Editing a minibinder against a bacterial Bro-N domain-containing protein

A tyrosine stands out on the helical target surface studied here, accompanied by other hydrophobic side chains and several glutamates and arginines. The target is a bacterial Bro-N domain-containing protein, and the binder is an 83-residue helical minibinder. All structures are predicted, and every binding outcome is computed from them rather than measured.

Target sequence: MTNSIQIFNNPEFGNIRTLTEEDGTILFCEKDVAEALGYADTVNALKQHCRGVVKRHLIDSLGRTPEATFISEPDIYRLICASRLPSAQKFERWVFEEVLPASPSWQ

Starting binder: SKFGLEIRFLGHQLMRRRPKLFKKVVEEGDKKYADELIDFFIEYMKKNGFDVDEKEFRKKIRKNWRYVVREFRRIAKKQREKQ

A model of the two together, with the target as the first chain:
């Protein structure tokens, strides 16, 4: 089962790496979400706002397996609420209307 | 607004985790479902690390029931369009 990583692209928000867990829950790469929401320091955004992080090792283009941090819907909501970007509401709508409904757990 | 964002977020959680209750609220719009829905949201928020004032949250949802139903109906319509 090598299809756990999926990338969602939006012209405004860029590429968001996602994982689907065995129970169908979709997780989002925290760095990608924080960058899309305009946080300059994604590590600080994680520390300030996120509570339920999941760490996974991803294989990069060089065959290395760096650790990446993933977050779920509550932490996405926290990041959206704290964002100063006017487009944060567009991001919220895109995630909840397009990305999450693609998950099996939303059926 | 912050309340709208909160209601949309929680509405998606209700739709996923309590689909029968979500459907009844969308179809009937009856306030008799409010306390069951509020109890679920409070439990969900506490389990996920949100600091919630249960009395104020219940009052806020009940006061704004028509808006809550409207937002849930919008969610349900978008979901049908994706099917």
């Amino acid at each position: 089962m090598t299809n756990s990583i999926q990338i969602f692209n939006n012209p405004e928000f860029g590429n968001i790496r996602t994982l689907t867990e065995e129970d169908g829950t979709i997780l989002f790469c925290e760095k990608d979400v924080a960058e899309a929401l305009g946080y300059a320091d994604t590590v600080n955004a994680l520390k300030q706002h996120c509570r339920g992080v999941v760490k996974r090792h991803l294989i990069d283009s060089l065959g290395r397996t760096p650790e990446a941090t993933f977050i779920s819907e509550p932490d996405i909501y926290r990041l959206i609420c704290a964002s100063r970007l006017p487009s944060a509401q567009k991001f919220e709508r895109w995630v909840f209307e397009e990305v999450l409904p693609a998950s099996p757990s939303w059926q | 607004s912050k309340f709208g964002l909160e209601i949309r977020f929680l509405g998606h959680q209700l739709m996923r985790r309590r689909p029968k209750l979500f459907k009844k609220v969308v179809e009937e719009g009856d306030k008799k479902y409010a306390d069951e829905l509020i109890d679920f949201f409070i439990e969900y928020m506490k389990k996920n690390g949100f600091d919630v004032d249960e009395k104020e949250f219940r009052k806020k949802i009940r006061k704004n029931w028509r808006y809550v139903v409207r937002e849930f109906r919008r969610i349900a319509k978008k979901q049908r369009e994706k099917q």

Binder helix 1 lays L5 and F9 against that tyrosine, target Y77, and binder F50 joins them from the loop after helix 3. Lysines on binder helix 4 pair with target E97 and E98. Each candidate is made from the incumbent, the best design so far, and compared with it.

Candidate 1. The binder with S1L/M15K/R16V should bind less avidly than the incumbent. Binder M15 and R16 in helix 1 originally rest against target W106, with R16 also hydrogen bonding to target S105, while binder S1 only grazes target Q89. The variant has no reliable placement. Lost cover for the tryptophan is a plausible cause, though the edits cannot be separated.

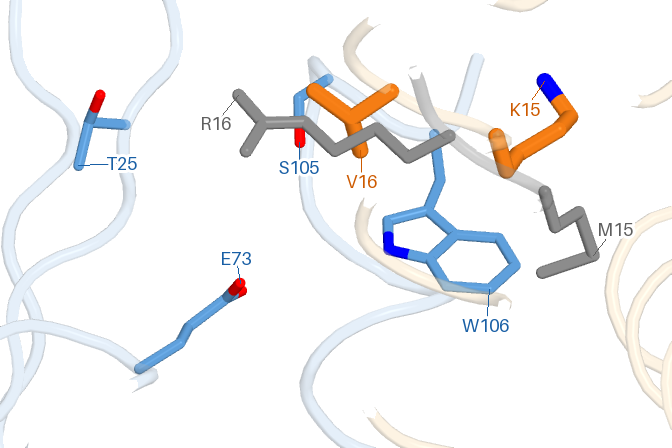
R16V and M15K near target E73, S105 and W106, with old side chains gray, new ones orange and target residues blue. Each close-up shows one of several predicted models, with close polar atoms joined by dashes; the discussion ignores those that don't recur across predictions.

Candidate 2. Owing to L5Q/F50W, the complex is predicted to weaken greatly. Binder L5 ordinarily sits among target Y77, I80, C81 and E92, and binder F50 against target P74, Y77 and R78. No dependable pose emerges. Glutamine brings a polar amide to a mostly greasy patch and tryptophan needs extra room, so either could be responsible.

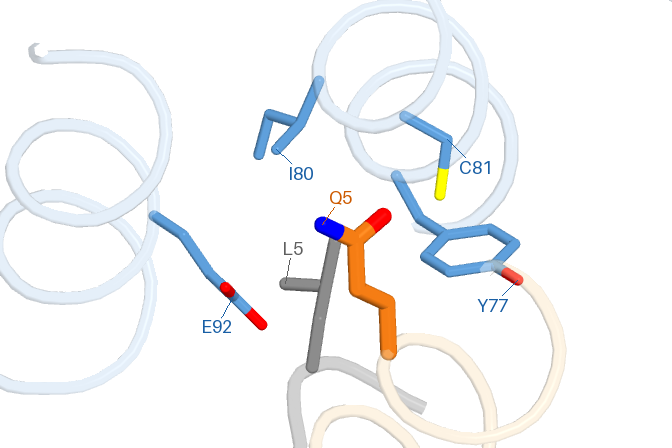
L5Q among target Y77, I80, C81 and E92.

Candidate 3. The Q13F/F50V variant, set against the incumbent, is a weaker binder in prediction. Phenylalanine cannot keep the hydrogen bond from Q13, in binder helix 1, to target E73. Valine is probably too short to span target P74, Y77 and R78 as the ring does. Both explanations are inferences, since the variant's position is uncertain.

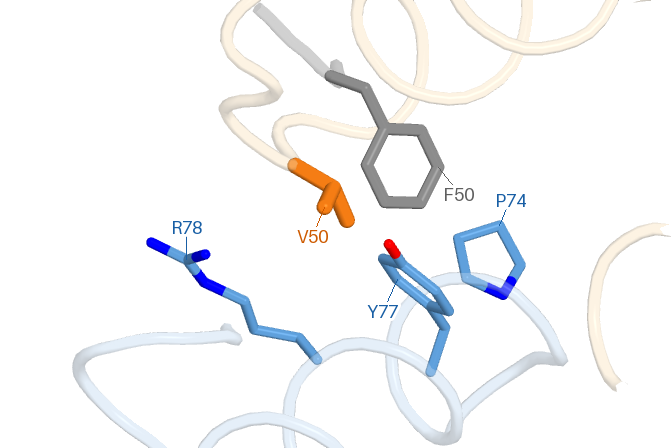
F50V beside target P74, Y77 and R78.

Candidate 4. Change: K82M. Predicted effect on the binder's hold: neither tighter nor looser. Near the end of binder helix 4, a salt bridge to target E98 gives way to methionine packing against target P101. The nonpolar contact may roughly repay the lost charge pair. The edit is not kept here.

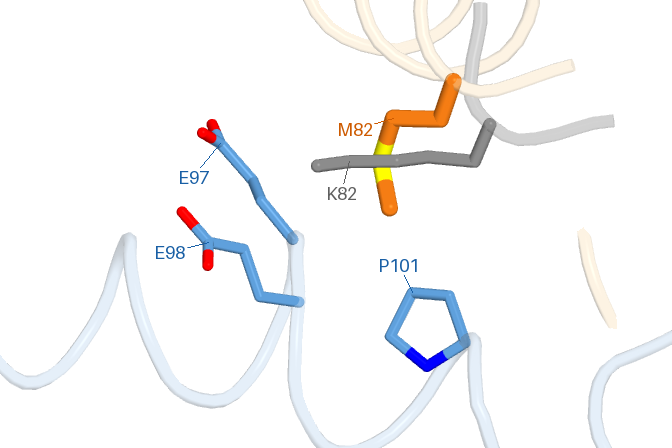
K82M near target E97, E98 and P101.

Candidate 5. When introduced into this binder, L5R/H12F/Y67E is expected to impair binding. Arginine retains target Y77 but gives up the leucine's contacts with target I80, C81 and E92. Along helix 1, binder F12 keeps the histidine's contact with target F96 but trades target W106 for E97. Binder position 67 makes no lasting contact either way, so the helix 1 edits are the likelier cause.

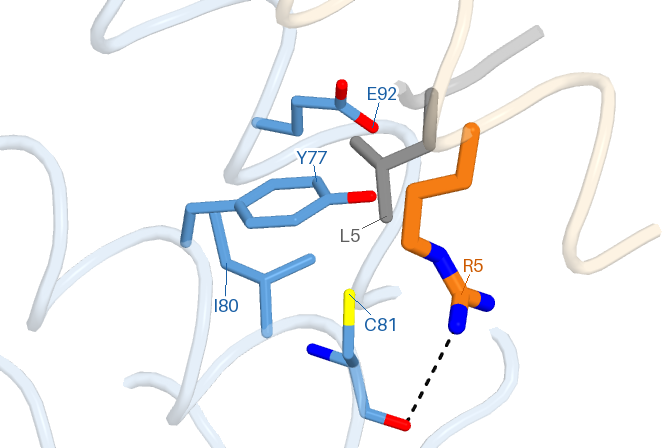
L5R among target Y77, I80, C81 and E92.

Candidate 6. The complex with the L5E/R8K variant is modelled as far less tight than the incumbent's, and its geometry is unresolved. Glutamate would put a negative charge beside target I80, C81 and the already acidic E92, probably a poor match. Lysine preserves the charge with which R8, in binder helix 1, pairs with target E92, making it seem the milder edit.

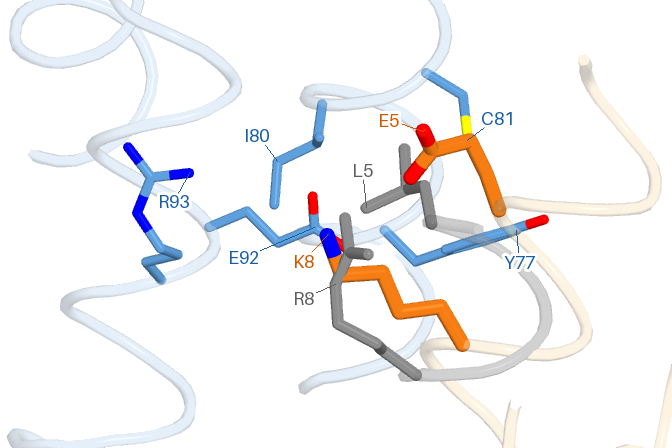
L5E and R8K near target Y77, I80, C81, E92 and R93.

Candidate 7. The binder with V25I/Q79K should bind about as avidly as the incumbent. Position 25 in binder helix 2 has no persistent target contact with either side chain. In helix 4, Q79 skims target P101 and W106, and lysine skims only W106. Such marginal contacts appear to matter little, and neither edit is retained.

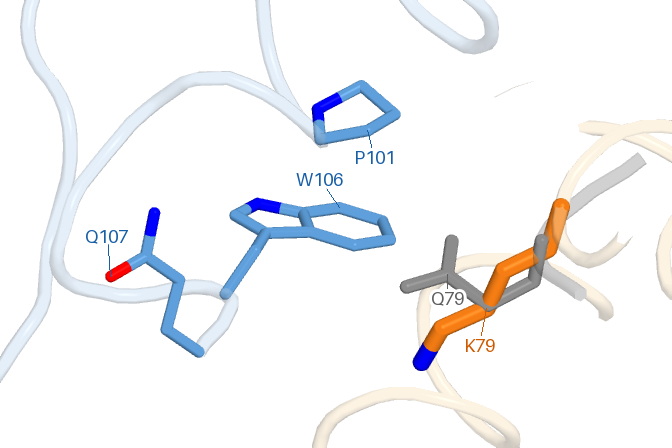
Q79K near target P101, W106 and Q107.

Candidate 8. Owing to F9V/H12Y/Q79M, the modelled complex weakens. Binder F9 normally lies against target E73, P74, Y77 and F96, and binder H12 against target F96 and W106, while Q79 is at the binder's margin. Valine may leave a gap and tyrosine may crowd its neighbours, but there is no trustworthy pose to confirm either idea.

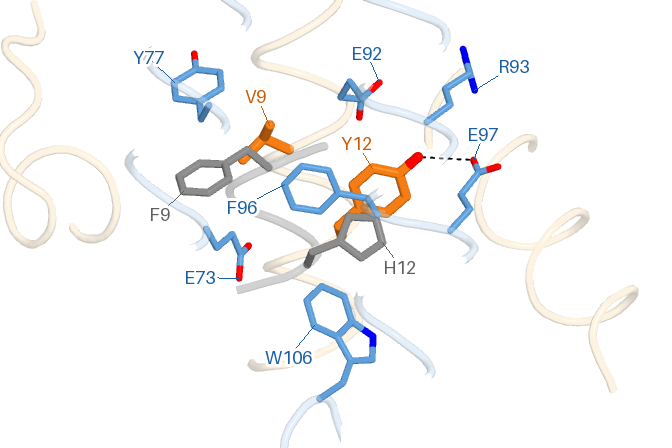
F9V and H12Y with target residues including E73, Y77, F96 and W106.

Candidate 9. The F57K variant, set against the incumbent, is predicted to be a roughly equivalent binder. Neither phenylalanine nor lysine at this helix 4 position engages the target consistently, which probably explains why so large a chemical change has so little effect. The starting design remains the incumbent.

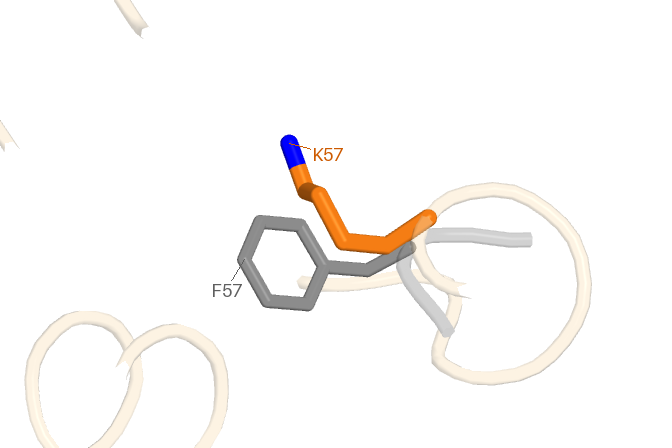
F57K, with no target residue near enough to draw.

Candidate 10. Change: E6D/F50K/K82G. Computed effect on the binder's hold: much looser. The variant cannot be placed with confidence. Binder E6 only brushes target Y77, and candidate 4 tolerates losing the salt bridge to target E98, although glycine may also fray the helix. Suspicion falls mainly on F50K, which replaces a packed ring with a positive charge next to target R78.

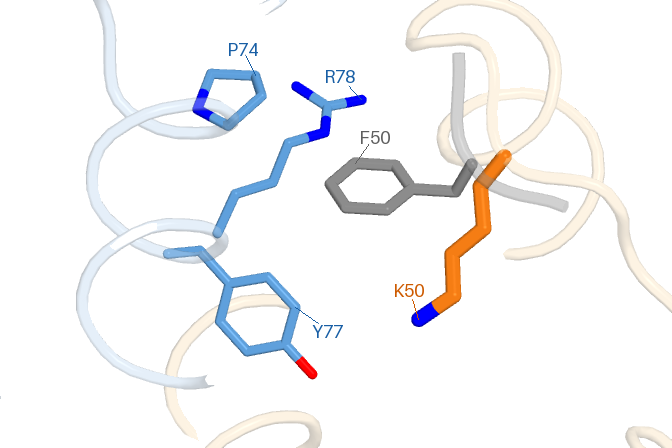
F50K, laid onto the earlier design's pose, beside target P74, Y77 and R78.

Candidate 11. When introduced into this binder, L5I/F9I/F50V severely impairs predicted binding. All three original side chains meet target Y77, and their replacements yield no settled pose. The new residues are still hydrophobic, but they branch close to the backbone and both rings are gone. This suggests that the patch needs shape and reach as well as greasiness.

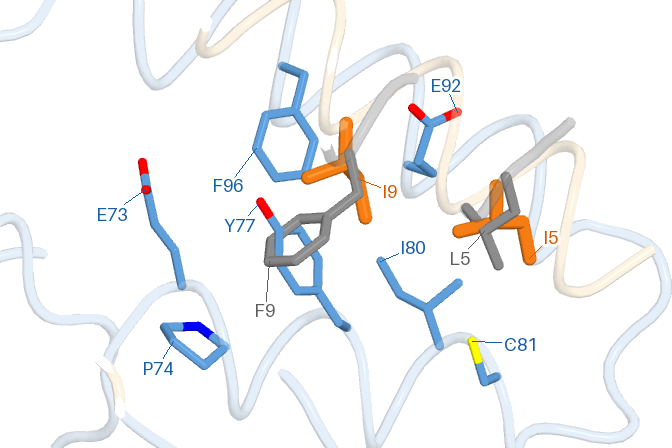
F9I and L5I with target residues including P74, Y77, I80, C81 and F96.

Candidate 12. The K2Y/F50H/Q83E variant is expected to bind far less tightly than the incumbent. Binder K2 originally hydrogen bonds to the backbone of target C81, while the binder's terminal Q83 has no regular partner. Tyrosine may forfeit that bond, and histidine offers target P74, Y77 and R78 a smaller, more polar ring. With the pose uncertain, the blame cannot be divided.

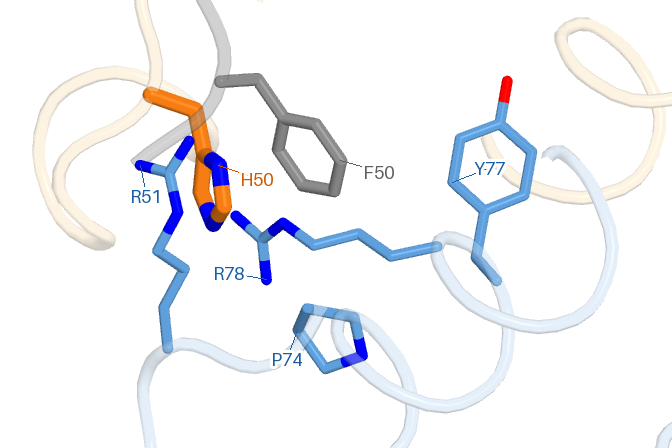
F50H, laid onto the earlier design's pose, near target R51, P74, Y77 and R78.

Candidate 13. The binder with R16K/Q79E should bind about as avidly as the incumbent. Binder K16 loses the arginine's hydrogen bonds to target S105, but stays against target W106 and forms a salt bridge with target E73. Binder E79 merely grazes target P101. Either long, positive side chain seems to serve at position 16, and the incumbent stays.

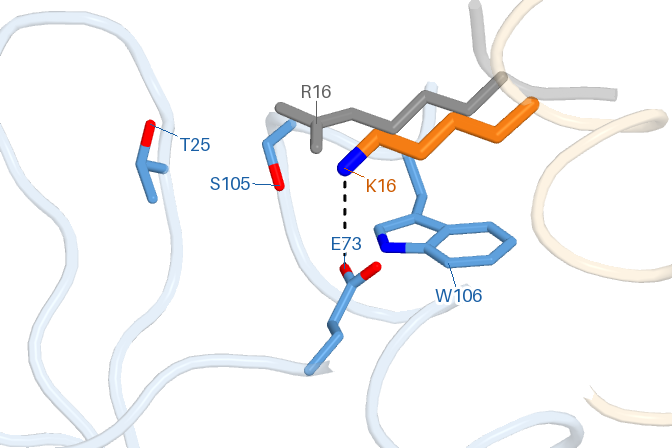
R16K near target T25, E73, S105 and W106.

Candidate 14. Owing to H12V/Q13V/N48F, the complex is computed to weaken, and no clear arrangement is found. The valines remove a ring from target F96 and W106 and a hydrogen bond from target E73. N48, in binder helix 3, ordinarily rests on target P74 and bonds through its backbone to target R78, a close approach that phenylalanine might disturb. Any of these could contribute.

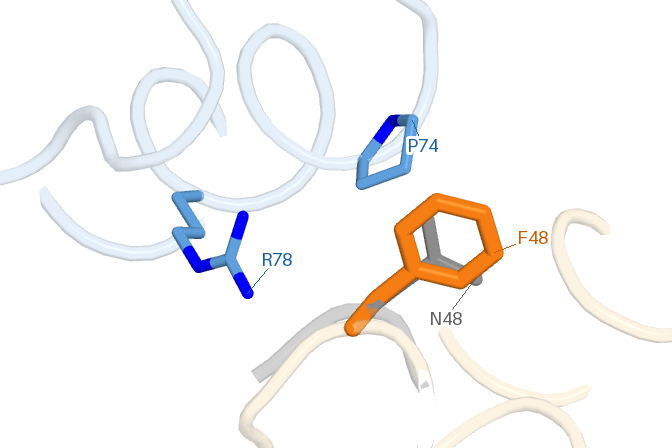
N48F, laid onto the earlier design's pose, beside target P74 and R78.

Candidate 15. The F9L variant, set against the incumbent, is a far weaker binder in prediction. This lone edit isolates the ring that lies against target E73, P74, Y77 and F96, and without it the binder finds no convincing pose. Leucine is hydrophobic and suits a helix, so the missing ingredient is probably the broad, flat face of phenylalanine.

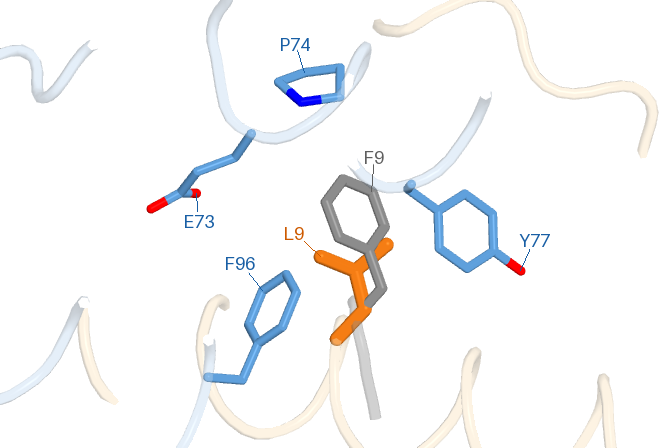
F9L among target E73, P74, Y77 and F96.

Candidate 16. Change: R8A/F57K/I75M. Predicted effect on the binder's hold: tighter. Alanine gives up the salt bridge to target E92 but removes a positive charge near target R93. M75 in binder helix 4 just reaches target E97, while binder K57, neutral alone in candidate 9, still has no partner. Elsewhere, binder H12 gains packing on target L100 and a hydrogen bond to the target F96 backbone, and binder E71 pairs with target R93. Binder F9 and K78 lose packing on target E73 and E97, respectively. Relief of repulsion may help, but R8A is not tested alone. All three edits carry forward.

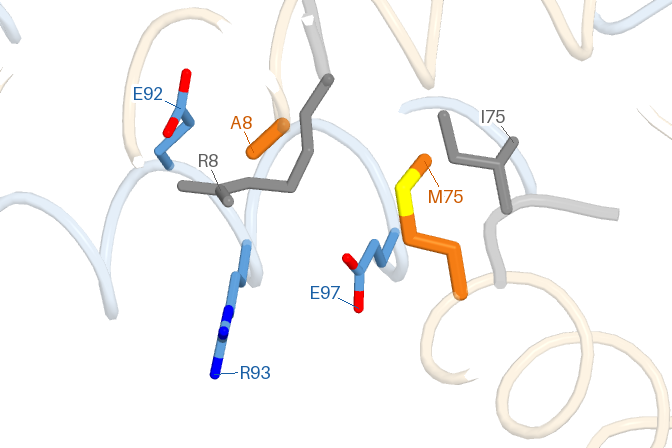
R8A and I75M near target E92, R93 and E97.

Candidate 17. When introduced into this binder, E6M improves predicted binding. Position 6 in helix 1 touches target Y77 only lightly before and after, so its own contacts do not explain the gain. Binder M45 in helix 3 now packs against that tyrosine, while binder H12 loses its bond to the target F96 backbone. Replacing a charge with a nonpolar chain may help the neighbouring side chains close around the ring. E6M is kept.

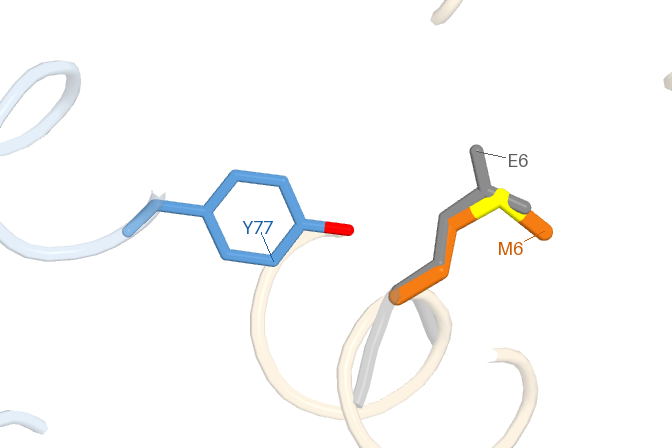
E6M beside target Y77.

Candidate 18. The complex with the M45L variant is modelled as less tight than the incumbent's. Leucine loses the methionine's contact with target Y77, plausibly because it is shorter and branched. Binder H12 also shifts from target E73 and W106 to target E92 and E97. Binder E71 no longer sits near the like charge of target E97, but this apparently does not compensate. M45 stays.

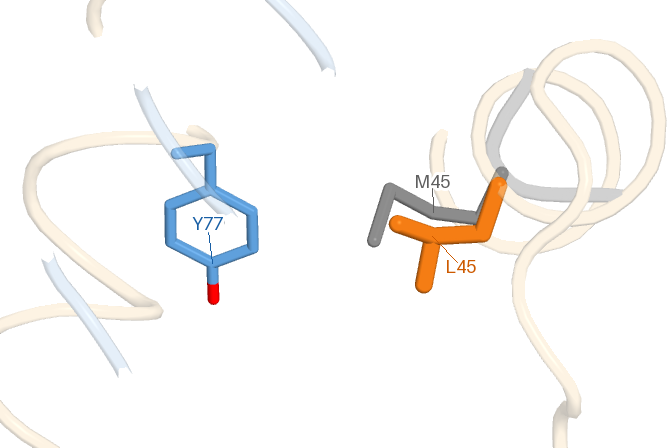
M45L beside target Y77.

Candidate 19. The binder with G4Q/K82M should bind more avidly than the incumbent. In binder helix 1, Q4 only skims target Q89 and E92, as glycine does. Binder M82 keeps the lysine's packing on target E98 but drops its hydrogen bond to the target E97 backbone, and binder H12 regains its bond to the target F96 backbone. Glutamine may steady the helix better than glycine. K82M alone is neutral in candidate 4, but on a different background, so the credit remains uncertain. Both edits are kept.

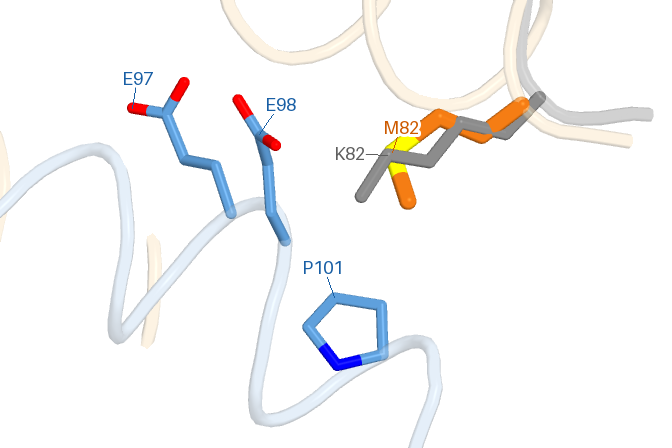
K82M near target E97, E98 and P101.

The best design overall is candidate 19, which carries G4Q/E6M/R8A/F57K/I75M/K82M and is predicted to bind far better than the start, with a confidently modelled interface.

Final binder: SKFQLMIAFLGHQLMRRRPKLFKKVVEEGDKKYADELIDFFIEYMKKNGFDVDEKEKRKKIRKNWRYVVREFRRMAKKQREMQ

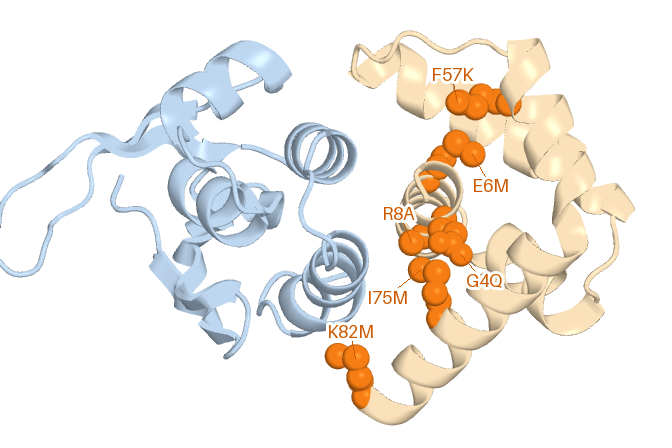
The whole final complex, with the target pale blue, the binder pale orange and side chains that differ from the start as orange spheres.

The predictions favor a closely fitted hydrophobic cluster around target Y77. The clearest evidence supports phenylalanine at binder position 9, against target Y77 and F96, and methionine at 45, since leucine alone at either position lowers predicted binding. They also favor leucine at 5 against target I80 and C81, and phenylalanine at 50 against target P74, Y77 and R78, although these are only edited alongside other positions. At binder position 6, methionine is preferred to glutamate.

Around this cluster, the favored design presents H12 to target F96, L100 and W106, Q13 to target E73, and a long positive side chain at 16 to target E73 and W106. Binder helix 4 supplies matching charges, with E71 facing target R93, R74 facing target E97, and K78 facing target E97 and E98. Alanine at binder position 8 and glutamine at 4 appear in favorable combinations. The predictions argue against charged or polar replacements at binder positions 5 and 50, against shrinking the rings at 9 and 50, and against assuming that one hydrophobic side chain can stand in for another.